Swapping side chains on a nanobody against a bacterial aspartyl protease

The target is a bacterial aspartyl protease, or possibly one domain of it. The site of interest combines a helix bearing acidic and hydrophobic side chains with a neighbouring strand and nearby loops. All structures and binding outcomes here come from computation rather than measurement.

Target sequence: MRIYKVQRIGGLMIVKAYLKGPEAIAYPKLLIDTGSTYTIIAQEILESIGCSPALAEERKRIVTASGYEMLPVVKVQRFSCLGCSVENGHVLAHTFPFGTYVDGLLGMDFLQRFLIDIRPFSGEVILRCETGKKKN

Starting nanobody: EVQLVESGGGLVQTGDSLRLSCAASGSIDGFNFEAWFRQAPGKQRELVARVSRKDRTYYADFAKVRFTISRDTAKQTVYLQMSSLRPEDTAVYYCAVFLEGRLYWGQGTQVTVSS

Predicted complex (target, then binder):
């Protein structure tokens, strides 16, 4: 069990992630978003680490308040967040408005891997990894 | 933190050249790279060019032949030399630097290319 203290801005819960591409490493700030199916990263950050969305061969649909959008699927060498890493992972690319506090969304594609306890009152996230000693 | 000020934009004619400058203030030691992005009305921002600490450059396809990114580390300034300008190059051009895993942005400079 691991306890992570999150950054809170106006009720938003924000975590720092690690994102590795061929050219650089980025540390984007991500909003924990159980309402997003996919993890979505600012396209300019993906460009900056050498993971160009313009070269994407696949797109995925996301649902927004105004309908839906098709976002490119971008391969990254490593994505780590909340003490967990994915090698050769995939994220969606999108442009986020200037003046926001976040560089992306941490979505259910990542979060669904854990027993996760989100405590907005105390600003904590508690991760419970499935143990290798599962009892029947 | 890092403050960036772009200059050199303006109204020019098709075929003209412009040189954009981006002056950094504050501490700029250890930039991983410097870059120019642009955003035309109704379009998403797109990378124009970037230059790394080891002076490796990357250019978007539309920029490869006509644009040159460079930097002067003594002046803490990044340049974008644009030549053979076309109306489709009309956009706000943004300087960006990547430092310690984060992007920092200037406020942009308008380039308008008339027929």
């Amino acid at each position: 069990m691991r306890i992570y203290k999150v950054q809170r801005i106006g009720g938003l819960m924000i975590v720092k992630a690690y994102l590795k591409g061929p050219e650089a490493i980025a540390y984007p700030k991500l909003l924990i978003d159980t309402g997003s199916t996919y993890t979505i990263i600012a396209q300019e950050i993906l460009e900056s680490i050498g993971c160009s969305p313009a070269l994407a061969e696949e797109r995925k649909r996301i649902v927004t308040a105004s309908g839906y959008e098709m976002l490119p699927v971008v391969k990254v060498q490593r994505f780590s967040c909340l003490g967990c890493s994915v090698e050769n992972g995939h994220v969606l690319a999108h442009t986020f408005p200037f003046g926001t506090y976040v560089d992306g969304l941490l979505g259910m594609d990542f979060l669904q891997r854990f027993l996760i306890d989100i405590r907005p009152f105390s600003g904590e996230v508690i991760l419970r990894c499935e143990t290798g000693k599962k009892k029947n | 933190e890092v403050q960036l000020v772009e200059s050199g934009g303006g109204l020019v004619q098709t075929g003209d050249s412009l040189r954009l400058s981006c002056a950094a203030s504050g501490s700029i030691d250890g930039f991983n790279f410097e870059a120019w992005f642009r955003q035309a009305p109704g379009k998403q921002r797109e990378l124009v060019a970037r230059v790394s600490r080891k002076d490796r450059t990357y250019y978007a396809d539309f920029a490869k032949v006509r644009f040159t990114i460079s930097r002067d580390t003594a002046k803490q300034t990044v340049y974008l030399q644009m030549s053979s300008l076309r109306p489709e190059d009309t956009a706000v051009y943004y300087c960006a630097v990547f430092l310690e895993g984060r992007l920092y942005w200037g406020q942009g400079t308008q380039v308008t290319v008339s027929s």

Residues are numbered sequentially along each chain, not by an antibody scheme. At the start, the binder's framework residues F37, R45, Y94 and W105 gather around target E44 and F98. Binder F33 in CDR1 rests on target S48, while CDR3 spans the helix and strand. Each step makes one or two swaps in the best design so far.

The first step combines S52N in CDR2 with E100R in CDR3, and this binder should, by prediction, bind more avidly than the starting design. Position 52 has no steady target contact before or after, and position 100 only grazes target Y27 either way. Elsewhere, binder R102 settles against target Y27, while binder L47 leaves target E47. Trading a negative charge for a positive one may suit this acidic site, but neither swap can be credited alone. Both are carried forward.

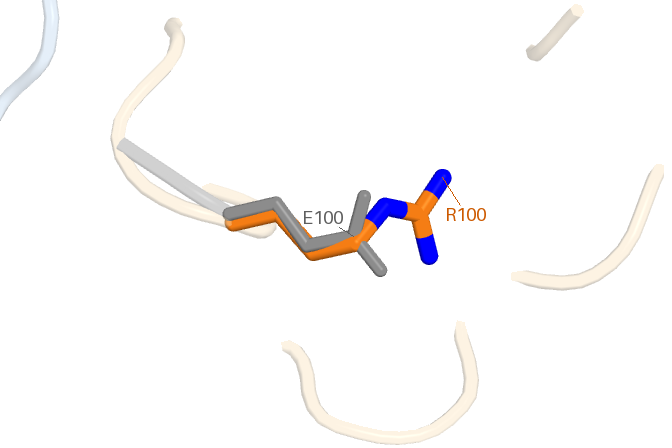
E100R, with no target residue near enough to draw; close-ups show the old side chain in gray, the new one in orange and target residues in blue. Here and below, any dashes link polar atoms that lie close in one sampled model; the text follows the consensus of the predictions, so the two can differ.

With L103N in place in CDR3, the binder is predicted to bind worse. The leucine lies against target E44 and I45, whereas asparagine gives up that packing for a hydrogen bond to target S48. Binder R102 also loses its contacts with target Y27 and K29. The polar bond seems a poor exchange for hydrophobic cover on the helix, so leucine stays.

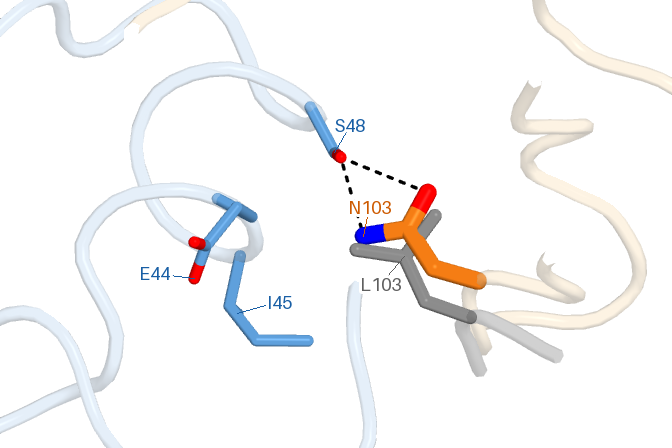
L103N with target E44, I45 and S48.

Introduced into the best design so far, R100F and R102P produce a large predicted loss in binding. Binder R100 only brushes target Y27, but R102 leans on target Y27 and K29 and forms a salt bridge with target D103. The variant cannot be placed reliably, so its contacts are unknown. Proline removes the charge and restricts the backbone, which may distort CDR3, though the phenylalanine could also contribute. Neither is kept.

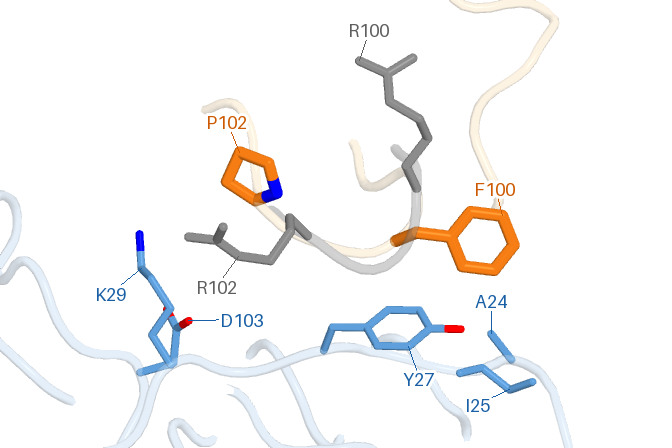
R100F and R102P with target A24, I25, Y27, K29 and D103.

With N32Y in CDR1 and F98Y in CDR3, interaction with the target is expected to be strongly disfavoured. Beforehand, binder N32 just reaches target A24, and binder F98 sits against target A26 and S48. No dependable pose emerges afterwards. There may be little room for an added hydroxyl between strand and helix, but the effects of the two tyrosines cannot be separated. The pair is dropped.

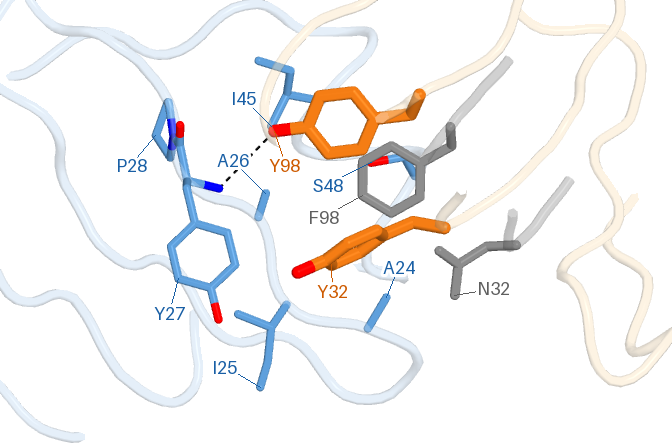
N32Y and F98Y with target A24 through P28, I45 and S48.

If the binder takes on N32L and R102D, its predicted engagement is severely impaired. Position 32 has little contact to lose, while an aspartate at 102 would put a negative charge where arginine pairs with target D103. Repulsion is a reasonable guess, although the variant has no trustworthy pose to confirm it. The best design so far stands.

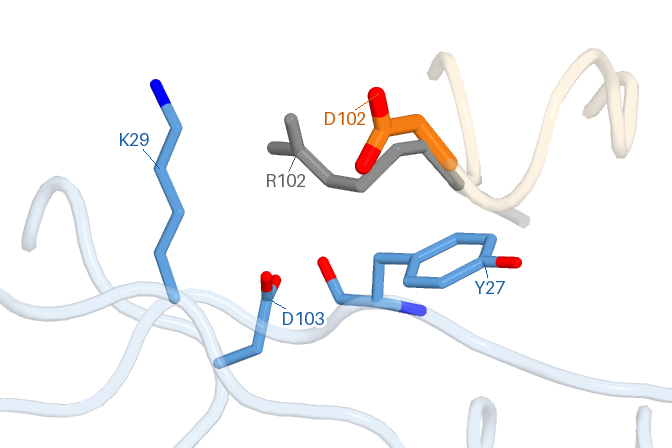
R102D laid onto the earlier design's pose, with target Y27, K29 and D103.

The binder with R100V and L103Y is expected to bind far less avidly than the best design so far. Valine replaces an arginine at the fringe of the interface, and tyrosine replaces the leucine covering target E44 and I45. The bulky ring may fit poorly against the helix, but the new arrangement is too uncertain to assign a cause. Both swaps are set aside.

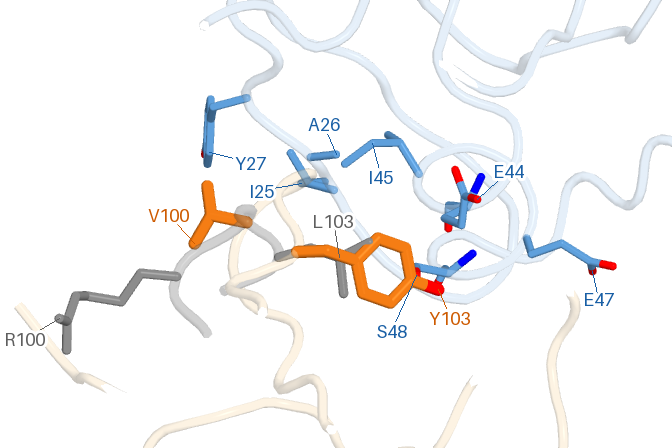
R100V and L103Y overlaid on the earlier pose, with target residues including Y27, E44, I45 and S48.

With F98M and L103E in place, the binder is computed to bind much worse. These CDR3 positions previously touch target A26 and S48, and target E44 and I45, respectively. The new contacts are unresolved, but a glutamate beside target E44 would plausibly bring repulsion as well as poorer packing. The pair is discarded, leaving the effect of methionine alone unknown.

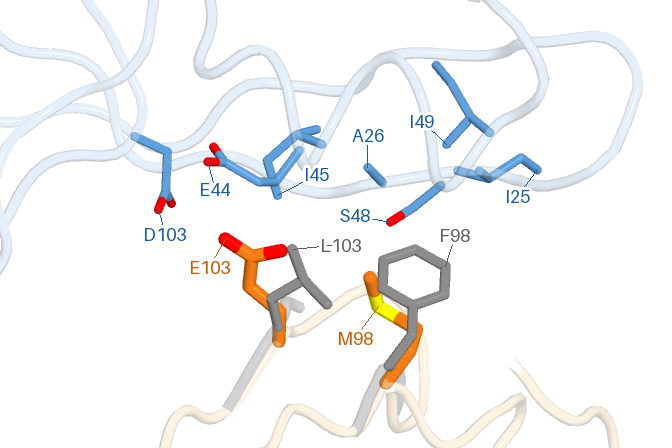
F98M and L103E overlaid on the earlier pose, with target residues including A26, E44, I45 and S48.

Introduced alone, L103I produces a loss in predicted binding. Isoleucine still touches target E44 and I45, and contacts even appear elsewhere: binder N32 meets target A24, and binder L47 and R50 reach target E47, the latter through a salt bridge. However, binder G101 loses its backbone hydrogen bond with target Y27, and R102 comes off that ring. Branching closer to the backbone may shift CDR3 enough to outweigh the gains. Leucine is retained.

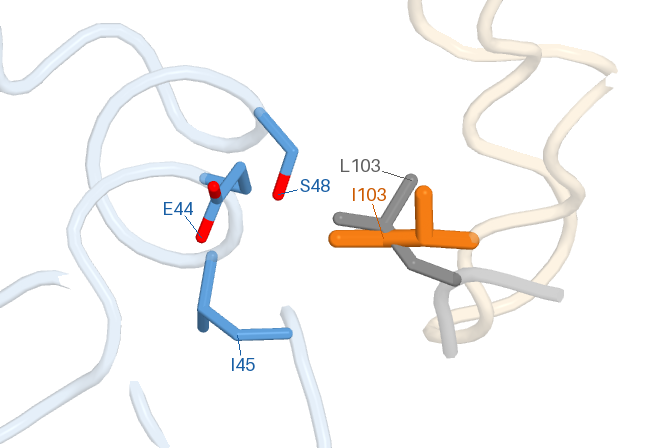
L103I with target E44, I45 and S48.

Under R102Y, the modelled interaction is essentially unaffected. Tyrosine keeps the packing against target Y27. It gives up the salt bridge to target D103 and the contact with target K29, but also removes a positive charge from beside that lysine, and binder R50 gains a salt bridge to target E47. These changes may roughly cancel. Arginine stays, although it appears replaceable.

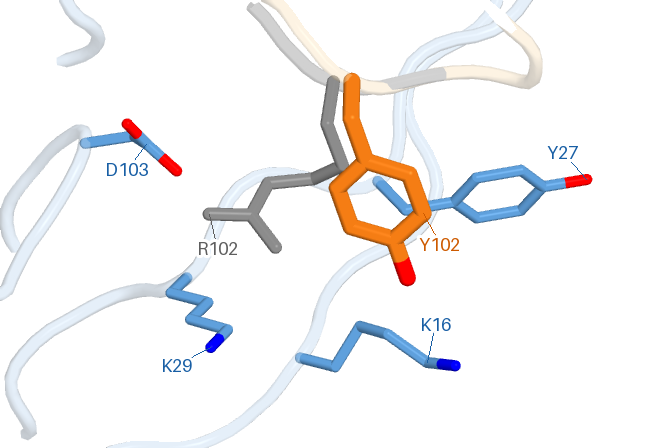
R102Y with target K16, Y27, K29 and D103.

If the binder takes on F33I and L103N, its engagement is predicted to be impaired. Both original side chains lie on the target helix, F33 against S48 and L103 against E44 and I45, and the variant has no reliable placement. Since L103N is already unfavourable alone, this step says little about isoleucine at 33. Neither swap is adopted.

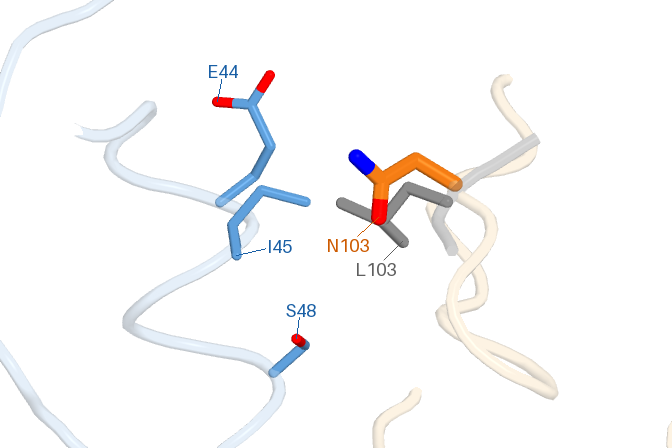
L103N, one swap of this pair, with target E44, I45 and S48.

The binder with F98L is predicted to bind far more avidly than the best design so far. Phenylalanine touches target A26 and S48, while leucine keeps only S48. Binder F37, L47 and R50 now all press against target E47, and binder R102 lets go of its packing with target Y27 and K29 and its salt bridge to D103. A likely reading is that the smaller side chain lets the body of the nanobody settle against the helix, so a residue can help while touching less. F98L is carried forward.

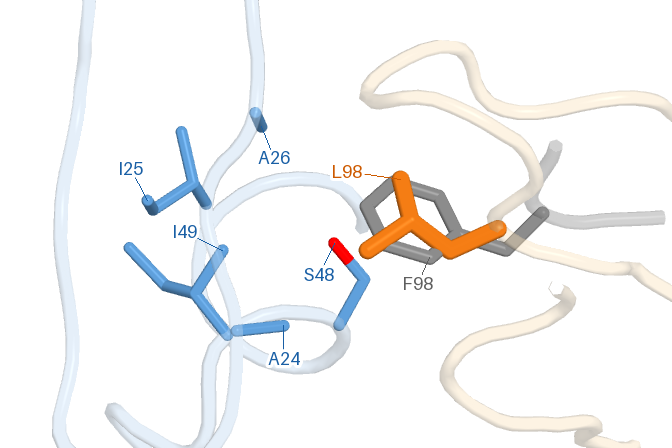
F98L with target A24, I25, A26, S48 and I49.

With F33Y and L103R in place, predicted binding is much worse. Binder F33 by now rests on target E47 and S48, and L103 still covers target E44 and I45. Arginine might look like a partner for those glutamates, but no convincing pose emerges. Loss of the leucine's fit would agree with the earlier steps, though the added hydroxyl at 33 may also matter. Both are left behind.

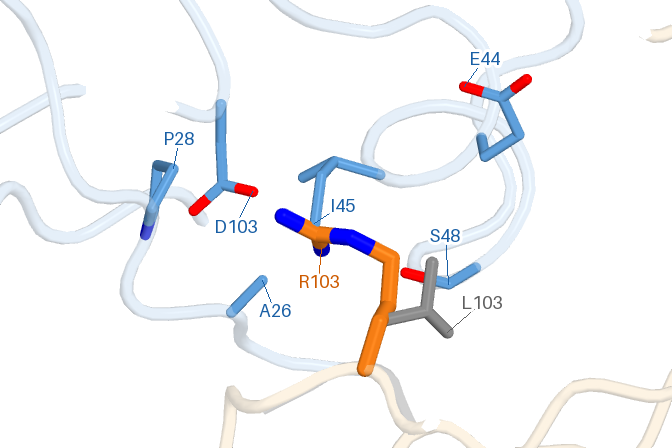
L103R laid onto the earlier pose, with target residues including E44, I45, S48 and D103.

Introduced together, F33T in CDR1 and D55G in CDR2 produce a gain in computed binding. Threonine gives up the ring's contact with target E47, but stays against target S48 and adds a hydrogen bond to its backbone. Binder R50 gains a hydrogen bond to the backbone of target E47 and packs against target G50. A small hydroxyl-bearing residue may suit the helix end, where backbone groups are often free to pair. Position 55 has no steady contact either way, yet removing its negative charge could help too. Both swaps are kept.

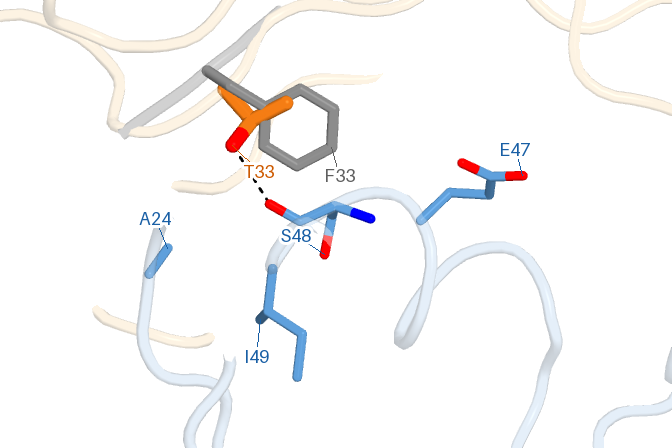
F33T with target A24, E47, S48 and I49.

Under L98F and G101D, interaction with the target is predicted to be disfavoured. The restored phenylalanine touches target E44 and I45 as well as S48, while binder L103 loses target I45. Aspartate forms a salt bridge with target K16 and rests on target Y27, but glycine's backbone hydrogen bond to Y27 is gone. Crowding at the helix, the missing bond or both may outweigh the new contacts. L98 and G101 remain.

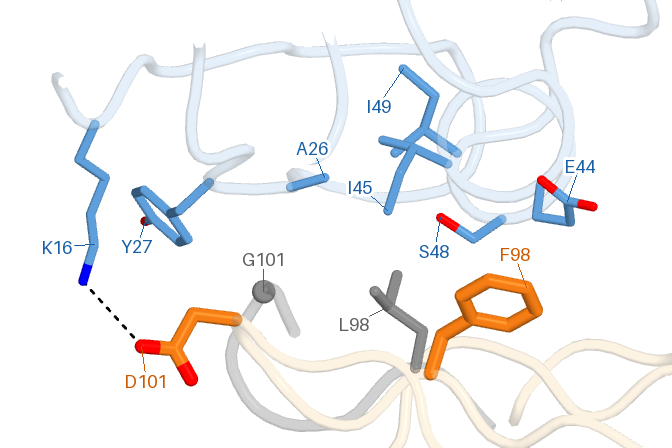
L98F and G101D with target residues including K16, Y27, E44, I45 and S48.

If the binder takes on N52S and L99Y, its engagement is expected to be roughly preserved. Binder N52 now lies against target E23, and serine keeps that contact and adds a hydrogen bond. Binder R50 loses its salt bridge to the same glutamate, so one polar interaction may simply replace another. Position 99 in CDR3 has no steady target contact with either side chain. The best design so far is unchanged.

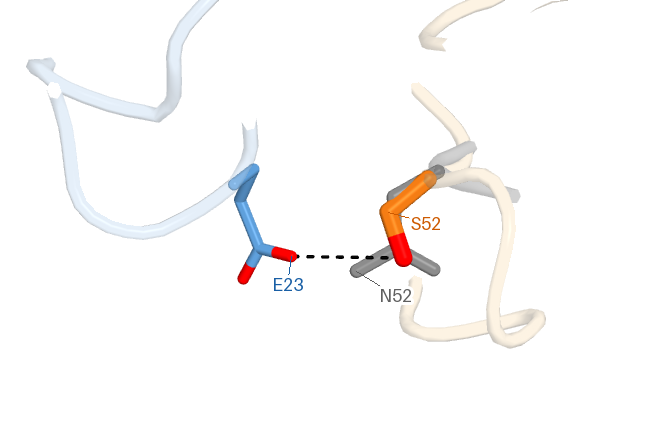
N52S with target E23.

The binder with G101I is predicted to bind far less avidly. Isoleucine lies against target Y27, but the backbone hydrogen bond to that residue disappears, as it does in the variant carrying aspartate. At target E23, binder N52 gains a hydrogen bond and R50 loses its salt bridge. Glycine may permit a loop shape that brings the two backbones together and that larger residues struggle to adopt. The swap is rejected.

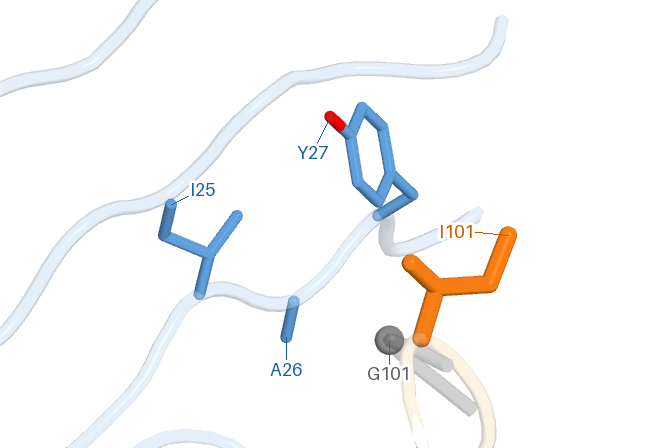
G101I with target I25, A26 and Y27.

The best design overall carries F33T, S52N, D55G, F98L and E100R. It is predicted to bind far better than the starting nanobody, and its interface is modelled with confidence.

Final sequence: EVQLVESGGGLVQTGDSLRLSCAASGSIDGFNTEAWFRQAPGKQRELVARVNRKGRTYYADFAKVRFTISRDTAKQTVYLQMSSLRPEDTAVYYCAVLLRGRLYWGQGTQVTVSS

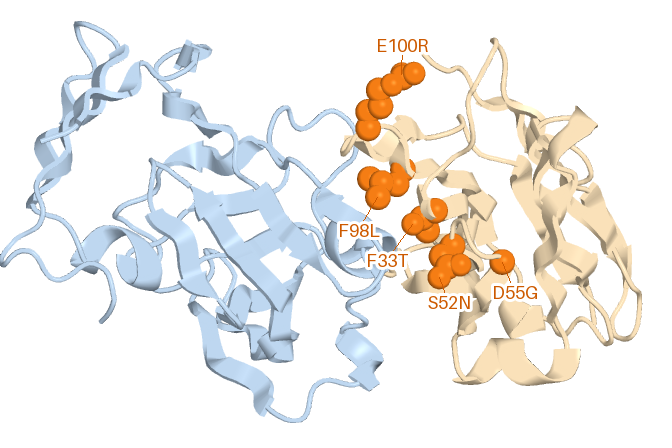
The whole final complex, with the target in pale blue, the binder in pale orange and side chains that differ from the start as orange spheres.

The predictions favour a binder that fits closely around the target helix while holding target Y27 through the backbone. In CDR3, that means leucine at 103 against target E44 and I45, leucine in preference to phenylalanine at 98 against target S48, and glycine at 101. Threonine at 33 appears to suit target S48, although its benefit is seen only together with D55G.

Unchanged residues carry much of the remaining modelled interface, and alternatives to them are untested. Binder R45 pairs with target E44, and binder R50 with target E23 and E47, supplying positive charge to an acidic surface. The binder's aromatic F37, Y94 and W105 together cover target E44, E47 and F98.

There appears to be some freedom at binder positions 52 and 99, and for tyrosine at 102. The predictions argue against replacing L103, even with isoleucine, or adding a bulky side chain at 101, and paired swaps suggest caution with proline or aspartate at 102. They favour preserving the leucine packing and the backbone hydrogen bond over gaining a new polar contact at their expense.